# Design review: a nanobody against a GK1464-like domain

The site on this GK1464-like domain-containing protein from Bacillales posed a problem of mixed chemistry. Aromatic and aliphatic side chains lay among acidic and other polar groups, so a binder had to cover nonpolar surface without leaving the neighbouring charges deprived of water or a partner.

Target sequence: MEYIPYEELKNDMNQHLKELMMKYNLEDIGIYEEEGAGDTYYLGYTVRKDGKIYMVNMPYKKDHHGGLALQHQDWTIQEEDGESKGFKNLEAVFTHINQH

Starting nanobody (VHH) sequence: EVQLVESGGGLVQPGGSLRLSCAASGFTLIGQTVGWFRQAPGQEREFVALIISLNGNTDYSDSARGRFTISRDNAKNTVYLQMNSLKPEDTGVYFCAAILWSDSISEESYDYWGQGTQVTVSS

Predicted starting complex, target first:
Amino acid sequence: MEYIPYEELKNDMNQHLKELMMKYNLEDIGIYEEEGAGDTYYLGYTVRKDGKIYMVNMPYKKDHHGGLALQHQDWTIQEEDGESKGFKNLEAVFTHINQH
Amino acid sequence: EVQLVESGGGLVQPGGSLRLSCAASGFTLIGQTVGWFRQAPGQEREFVALIISLNGNTDYSDSARGRFTISRDNAKNTVYLQMNSLKPEDTGVYFCAAILWSDSISEESYDYWGQGTQVTVSS
């Protein structure tokens, strides 16, 4: 399992926010993060599309040195009405969002 | 400005080896999947290999599996394709490409492309 420094990963994600916003025709985008149970850490994006807000994120394993390791690229979409899981890439995430 | 630049192509005899490099500038590869694609004259561009830079997971076409190895060096912002046991059928222009948060083997999914480097396998 390969750990990358949290700061390095977050800096990389910040560099690509505008690109993702333009690519998927989003009204707004920002970083989403949340501490989970145990050593789980959720990281991804908060997006606005067609007036609705979505949190799209994946679980990482956190070590004691500020490192994060991606276990599976498996995106969850959280929205006001609940959540949908099992998206293997952002194209699938935004295809789902654009259909609703 | 975002750029991908391939290098390391050339002329090699059958059974030989080449190491291709794909260097990125203007962005970091950490969140990118980097794929190698190749195109022979008169043929469609075909998938060769990909690596998910974040965790190092890889995938290969059937023709590449066992002979080619894709790897990355995040500190150098570079992805490599080590090609061993080269055959005349491997001749073509090799392109690297990148896409955020994807594991697609389809060329139409990739957003950034290099200009390509020529690989020629001939006696």

Every structure and outcome described here came from computation rather than laboratory measurement. Residues are numbered sequentially along each chain, not by an antibody scheme.

In the starting model, the binder's CDR1 lay against the target helix carrying D12 and H16, CDR2 met target I4, Y60 and L70, and CDR3 reached from target E19 and K23 to Y45, W75 and L90. Each step was made on the baseline, meaning the best design up to that point, and compared with it.

## 1. I105T

The first substitution replaced binder I105, a CDR3 residue with no steady target contact, with threonine. With I105T included, the binder was predicted to outbind the starting design by a wide margin, and it became the baseline.

T105 made no steady contact either. Elsewhere, binder N55 settled against target L70, while binder D111 stopped packing against target K23. These shifts did not explain so large a gain, though an effect on the loop's conformation was possible.

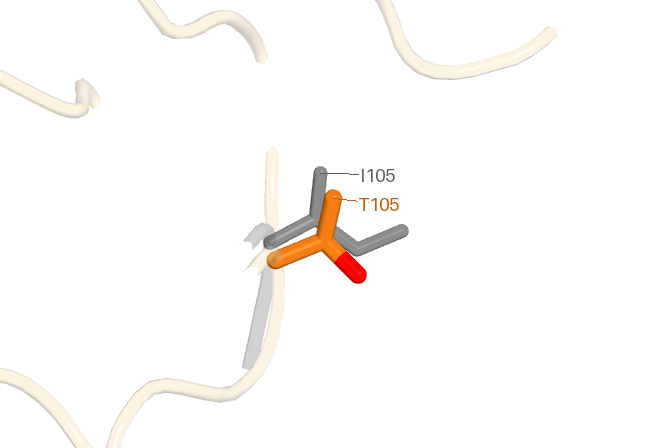
I105T is shown with the old side chain in gray and the new one in orange, with no target residue (blue in other close-ups) near enough to be drawn. Throughout, dashed lines are the polar contacts of just the one model drawn; the text goes by what most predictions agree on, which may be fewer bonds.

## 2. W101G

Binder W101 in CDR3 nestled among target Y45, M58, W75 and L90, with a hydrogen bond to Y45 and a main-chain bond to L90. Relative to the baseline, W101G seemed to disfavor complex formation in the prediction, and it was dropped.

Glycine formed backbone hydrogen bonds with target L90 and E91, but all the indole's contacts vanished. New contacts from CDR1 apparently could not make up for the vacated hydrophobic pocket.

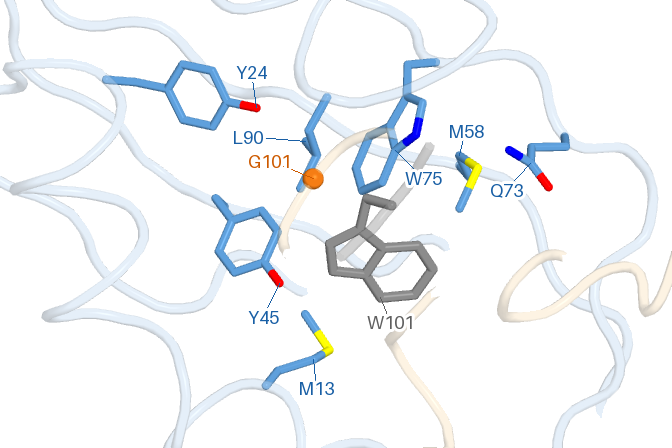
W101G is shown among target M13, Y45, M58, W75 and L90.

## 3. I30S/S106L

Binder I30 in CDR1 rested against target E8 and D12, while S106 in CDR3 had no regular partner. I30S/S106L was predicted to be strongly affinity-reducing and was not kept.

The variant could not be placed on the target with confidence. Loss of the isoleucine's nonpolar bulk was a plausible cause, but it could not be separated from the effect of adding leucine to CDR3.

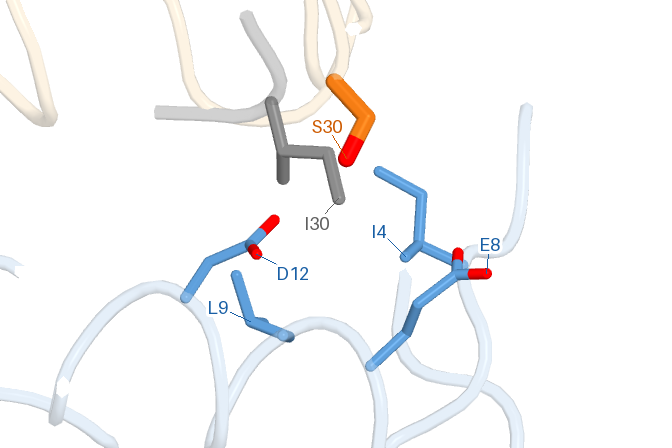
I30S is shown beside target I4, E8, L9 and D12.

## 4. I30H

This step changed binder I30 alone, putting an imidazole where the aliphatic chain had met target E8 and D12. The predicted outcome for I30H was a large loss of affinity, so isoleucine stayed.

No reliable binding geometry emerged. Because histidine is not small, the result suggested that the position needed isoleucine's shape or nonpolar character as well as its volume.

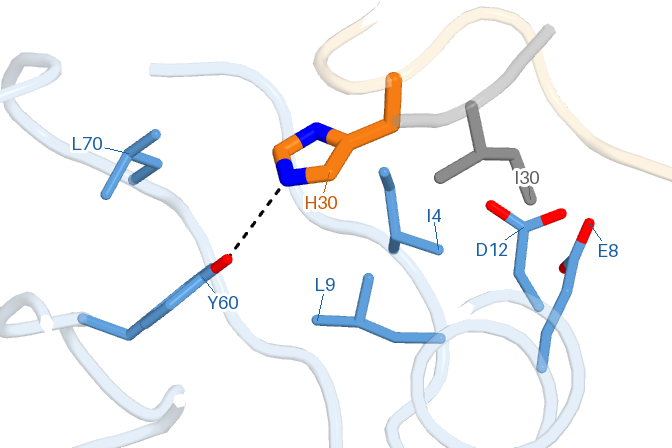
I30H is shown with target I4, E8, L9, D12, Y60 and L70.

## 5. L54M

Binder L54 in CDR2 sat on a hydrophobic patch formed by target I4, Y60 and L70. L54M yielded a binder expected to grip the target less firmly than the baseline, and it was set aside.

Methionine retained those partners and also reached target L9, while binder W101 lost its packing against target Y45. The longer, more flexible chain may have cost more to order, or slightly altered how the binder sat.

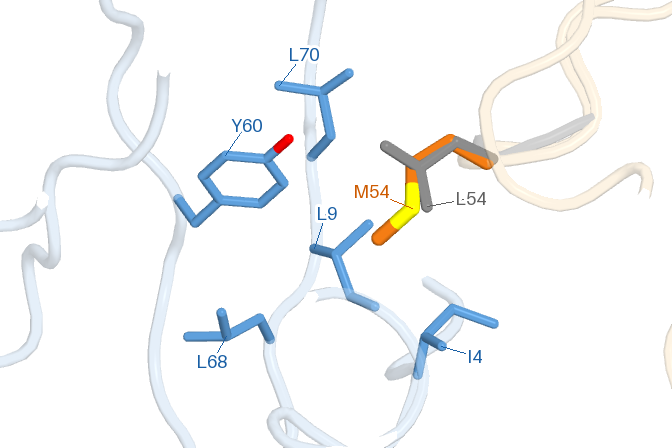
L54M is shown against target I4, L9, Y60, L68 and L70.

## 6. G31T

Binder G31 in CDR1 only grazed target D12 in the baseline. For G31T, computed binding was higher, and the substitution was carried forward with I105T.

Threonine packed against D12 and hydrogen-bonded to it through both side chain and backbone. Binder F27 also gained contact with target H16, and binder T28 bonded to target Q15, although binder N55 left target L70. A hydroxyl is a natural donor for a carboxylate, and it probably helped seat CDR1 on the helix.

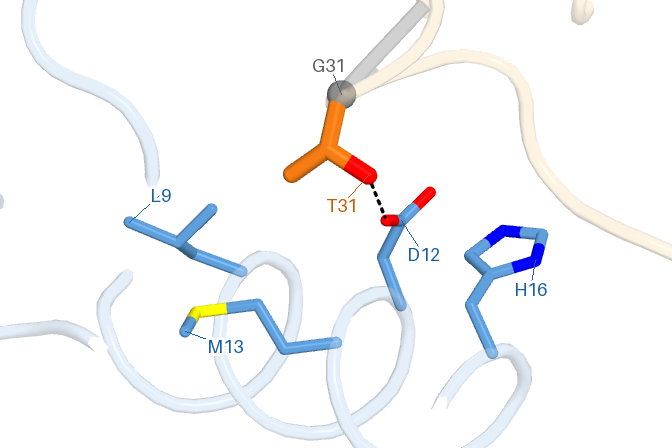
G31T is shown near target L9, D12, M13 and H16.

## 7. W101P/D111N

Both substitutions fell in the binder's CDR3, where W101 filled its pocket and D111 formed a salt bridge with target K23, close to the like charge of target E19. As long as W101P/D111N was included, the binder was predicted to fall far short of the baseline, and the pair was discarded.

No dependable pose was found. Proline lacks both the indole and a backbone NH, while asparagine cannot form a salt bridge. Either loss could have outweighed any relief of repulsion from E19.

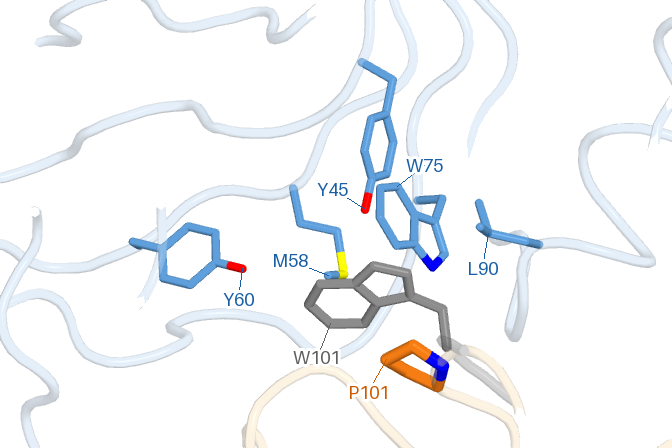
W101P, laid onto the earlier design's pose, is shown with target Y45, M58, Y60, W75 and L90.

## 8. L100Q/W101R

Binder L100 lay along target H16, E19 and L20, and its CDR3 neighbour W101 occupied the pocket around target W75. In the prediction, L100Q/W101R seemed to disfavor complex formation heavily, leaving the baseline unchanged.

The bound arrangement was too uncertain to interpret. An amide and a charged group had replaced adjacent hydrophobic side chains, and both would probably have been costly to remove from water.

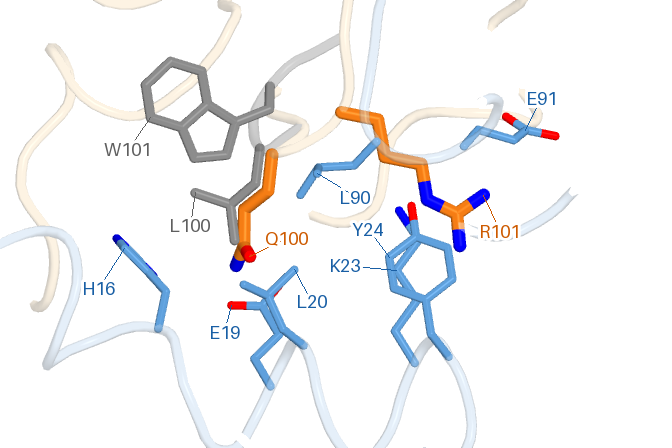
L100Q/W101R, laid onto the earlier design's pose, is shown with target H16, E19, L20, K23, Y24, L90 and E91.

## 9. T28L/N55K

Binder T28 in CDR1 hydrogen-bonded to target D12 and Q15, whereas N55 in CDR2 had no lasting contact. The computation marked T28L/N55K as sharply affinity-reducing, and neither substitution was retained.

The model did not settle on a convincing complex. Leucine brought nonpolar bulk to a polar spot, which may have been the trouble, although the new lysine could also have contributed.

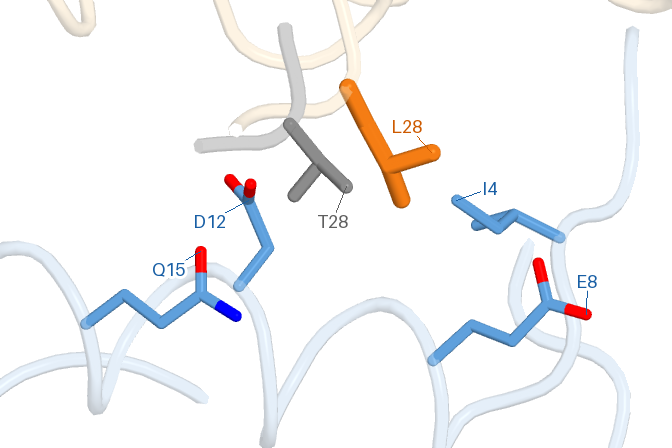
T28L is shown with target I4, E8, D12 and Q15.

## 10. T28A/S102T

Here binder T28, the partner of target D12 and Q15, was shortened to alanine, and S102 in CDR3, which only brushed target N89, gained a methyl group. The predicted outcome was a large loss of affinity, and the baseline stood.

Again there was no trustworthy pose. Removing the CDR1 hydroxyl was one possible explanation, and introducing a branched residue directly after binder W101 was another.

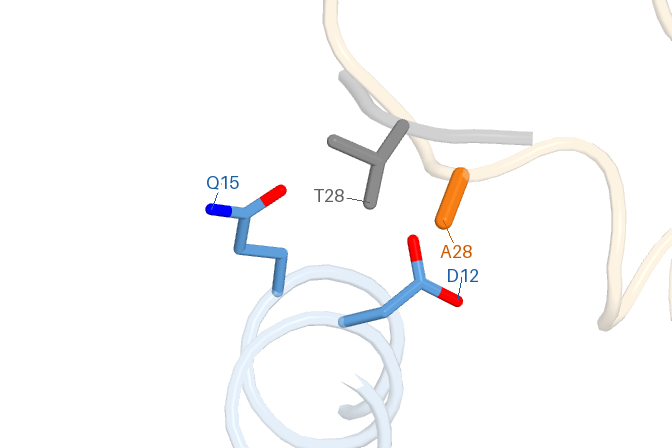
T28A is shown beside target D12 and Q15.

## 11. T28I

This substitution kept the branching of binder T28 but exchanged its hydroxyl, near target D12 and Q15, for an ethyl group. T28I yielded a binder modelled to grip far less firmly than the baseline, so it was rejected.

Isoleucine leaned on D12 without hydrogen-bonding to either residue, while binder N55 gained a bond to the backbone of target Q71. With position 28 isolated, the likely reading was that a larger, wholly nonpolar side chain suited this polar stretch of helix poorly.

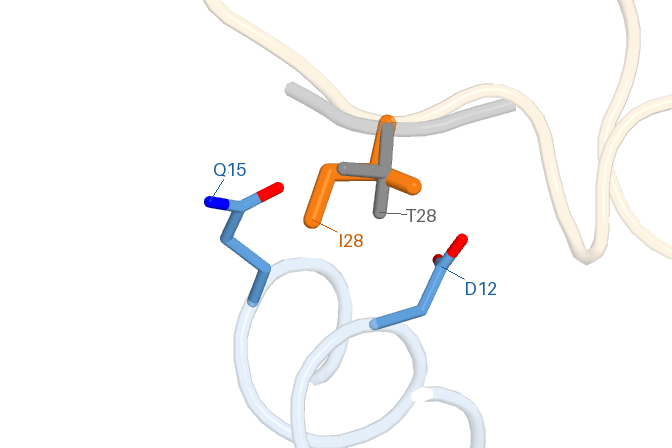
T28I is shown next to target D12 and Q15.

## 12. I99L/W101M

In the binder's CDR3, I99 made only glancing contact with target K23, while W101 engaged target Y45, M58, W75 and L90. For I99L/W101M, predicted binding was much lower, and the pair went no further.

L99 remained at the fringe of K23. M101 preserved much of the packing and the backbone bond to L90, but lost M58 and the hydrogen bond to Y45. A flexible thioether seemed a poor substitute for a broad, rigid ring, though I99L could have shared the blame.

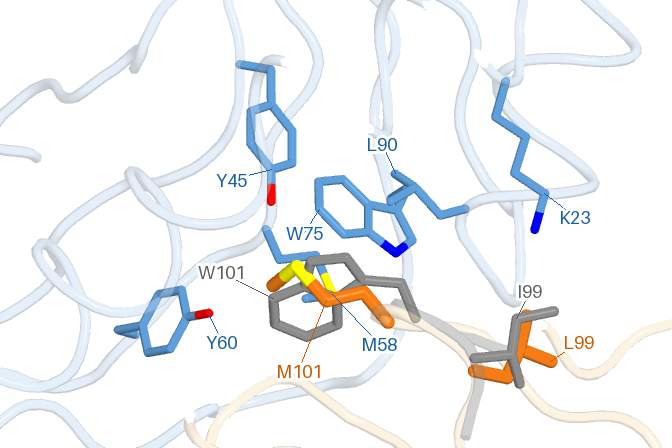
I99L/W101M is shown with target K23, Y45, M58, Y60, W75 and L90.

## 13. I30R/D111A

By now binder I30 packed against target I4, E8 and D12, with a backbone hydrogen bond to D12, and binder D111 still paired with target K23. With I30R/D111A included, the binder was expected to underperform the baseline severely, and it was not adopted.

Its position on the target was unresolved. Adding positive charge evidently was not enough near these acidic residues, perhaps because it came at the expense of both aliphatic packing and a salt bridge.

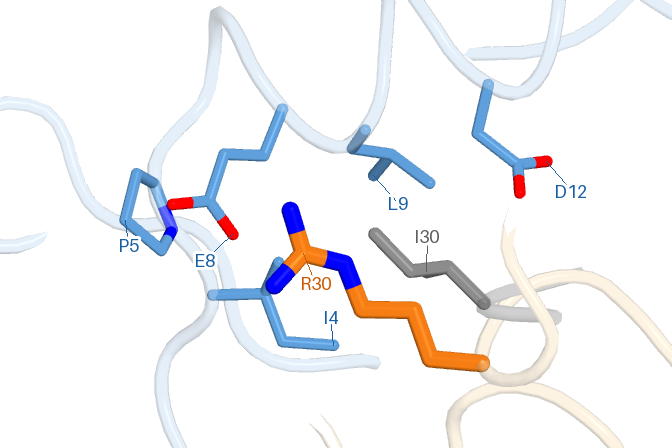
I30R, laid onto the earlier design's pose, is shown with target I4, P5, E8, L9 and D12.

## 14. S109E

Binder S109 in CDR3 lay just within reach of target K23 and E91. Relative to the baseline, S109E seemed to leave modelled complex formation essentially unaffected, so serine remained.

The glutamate sat near the like charge of E91 and formed no salt bridge with K23. Water may have screened the repulsion at this edge of the interface.

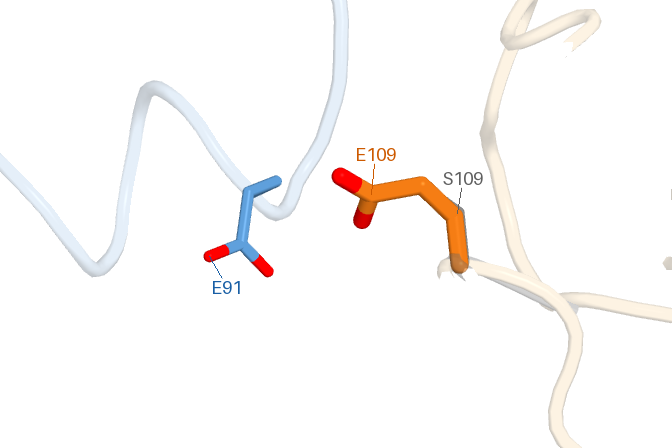
S109E is shown near target E91.

## 15. W101F/D103Q

Binder W101 held the pocket and its hydrogen bond to target Y45, and nearby D103 hydrogen-bonded to target N89. W101F/D103Q was computed to be strongly affinity-reducing and was abandoned.

Phenylalanine kept the pocket packing and added target M13, but could not hydrogen-bond to Y45. Q103 scarcely reached N89, and CDR1 lost some bonding to target D12 and Q15. The missing polar interactions may have mattered more than the added packing, but neither substitution was tested alone.

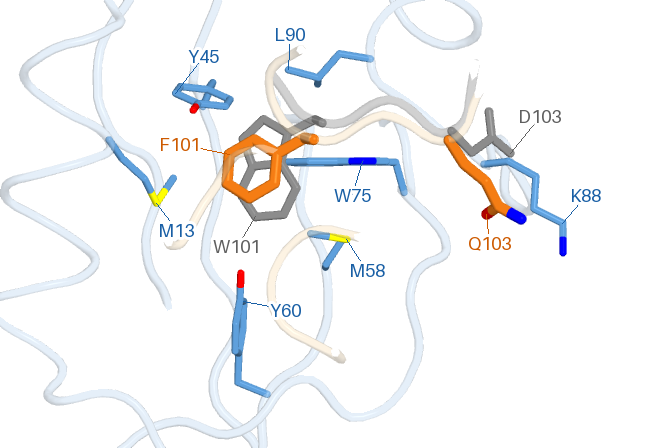
W101F/D103Q is shown with target M13, Y45, M58, Y60, W75, K88 and L90.

## 16. N55S

Binder N55 in CDR2, which had no consistent partner in the baseline, was replaced by serine. For N55S, predicted binding held about steady, and asparagine was kept.

Serine skimmed target L70, Q71 and H72. Binder T28 lost a hydrogen bond to target Q15, and binder T31 lost its backbone bond to target D12, which suggested that those particular bonds contributed little.

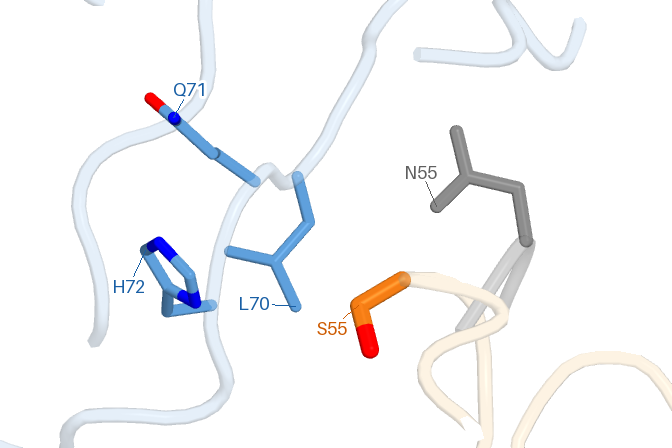
N55S is shown with target L70, Q71 and H72, with the old binder laid onto the new pose.

## 17. T28S/I99V

Each substitution removed one carbon from the binder: from T28, which bonded to target D12 and Q15, and from I99, which grazed target K23. T28S/I99V yielded a binder predicted to grip more firmly, and it became the baseline.

S28 only lightly touched target D12 and H16, and V99 stayed marginal. Binder W101 gained packing against target M13, and binder N55 bonded to the backbone of target Q71. Binder I30 and T31 lost their backbone bonds to D12, and D111 its packing on K23. The smaller side chains may have allowed a better overall fit, but the contacts gave no clear explanation, and neither substitution could be credited alone.

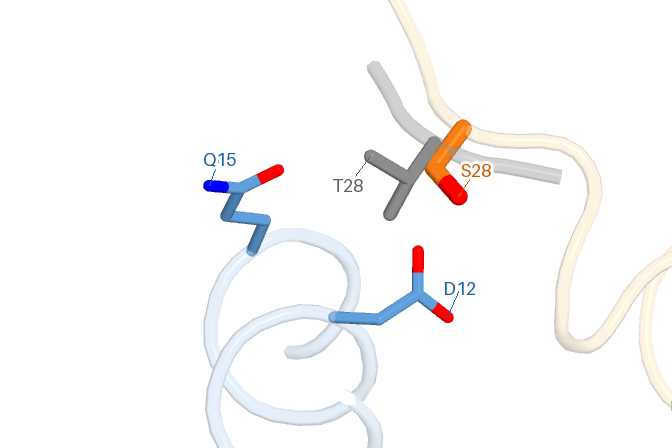
T28S is shown beside target D12 and Q15.

## 18. S28T/T31G

This step restored the binder's original CDR1, replacing S28, loosely against target D12 and H16, and T31, hydrogen-bonded to D12. The predicted outcome for S28T/T31G was a loss of affinity, and the reversal was not kept.

T28 regained a hydrogen bond to D12, whereas G31 hardly reached it. Together with step 6, this pointed to the loss of T31 as a likely cause, without excluding a cost from S28T.

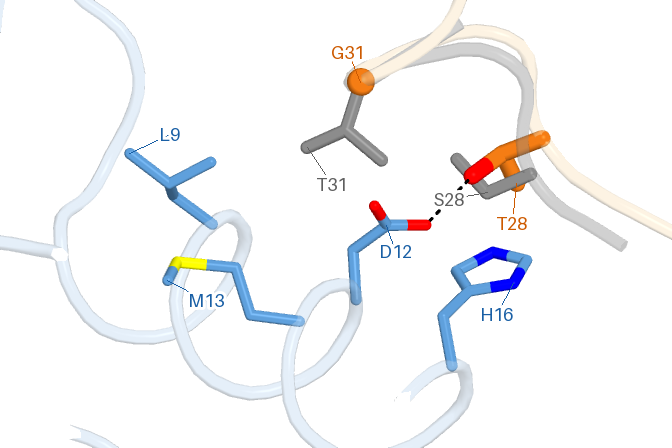
S28T/T31G is shown with target L9, D12, M13 and H16.

## The final design and the target's preferences

The best design came from step 17 and carried T28S/G31T/I99V/I105T. It was predicted to bind far better than the start, with a confidently modelled interface.

Final sequence: EVQLVESGGGLVQPGGSLRLSCAASGFSLITQTVGWFRQAPGQEREFVALIISLNGNTDYSDSARGRFTISRDNAKNTVYLQMNSLKPEDTGVYFCAAVLWSDSTSEESYDYWGQGTQVTVSS

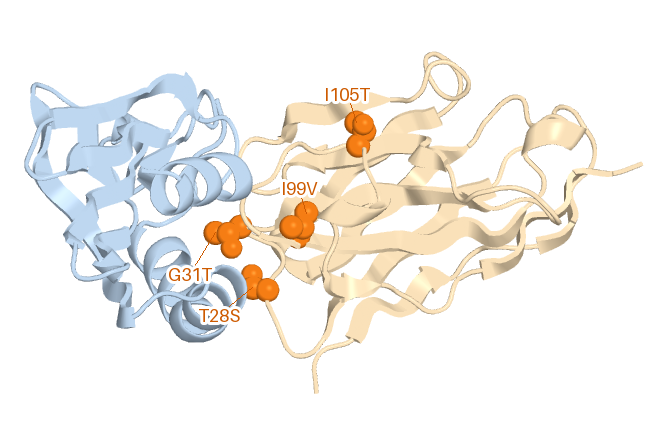
The whole final complex is shown with the target in pale blue, the binder in pale orange and the side chains that differ from the start as orange spheres.

The predictions favored hydrophobic anchors bordered by small polar residues. Binder W101 filled the pocket of target M13, Y45, M58, W75 and L90 and hydrogen-bonded to Y45. Every variant lacking it fared worse, although only glycine was tested alone. Branched aliphatic side chains were preferred at binder I30, against target I4, E8 and D12, and at L54, against target I4, Y60 and L70. Binder L100 covered target H16 and L20 but was never varied separately.

Near target D12, the predictions favored small hydroxyl-bearing residues: threonine at binder position 31 and serine at 28, the latter together with V99. They also favored T105, despite its lack of steady contact. The salt bridges from binder R72 and D111 to target E2 and K23, and the hydrogen bonds from binder D103 and Y112 to target N89 and E19, completed the rim, though their individual worth was untested. Binder positions 55 and 109 each tolerated a polar alternative.

The predictions argued against larger nonpolar residues at binder position 28, polar or charged residues at 30, methionine at 54, and giving up the tryptophan at 101.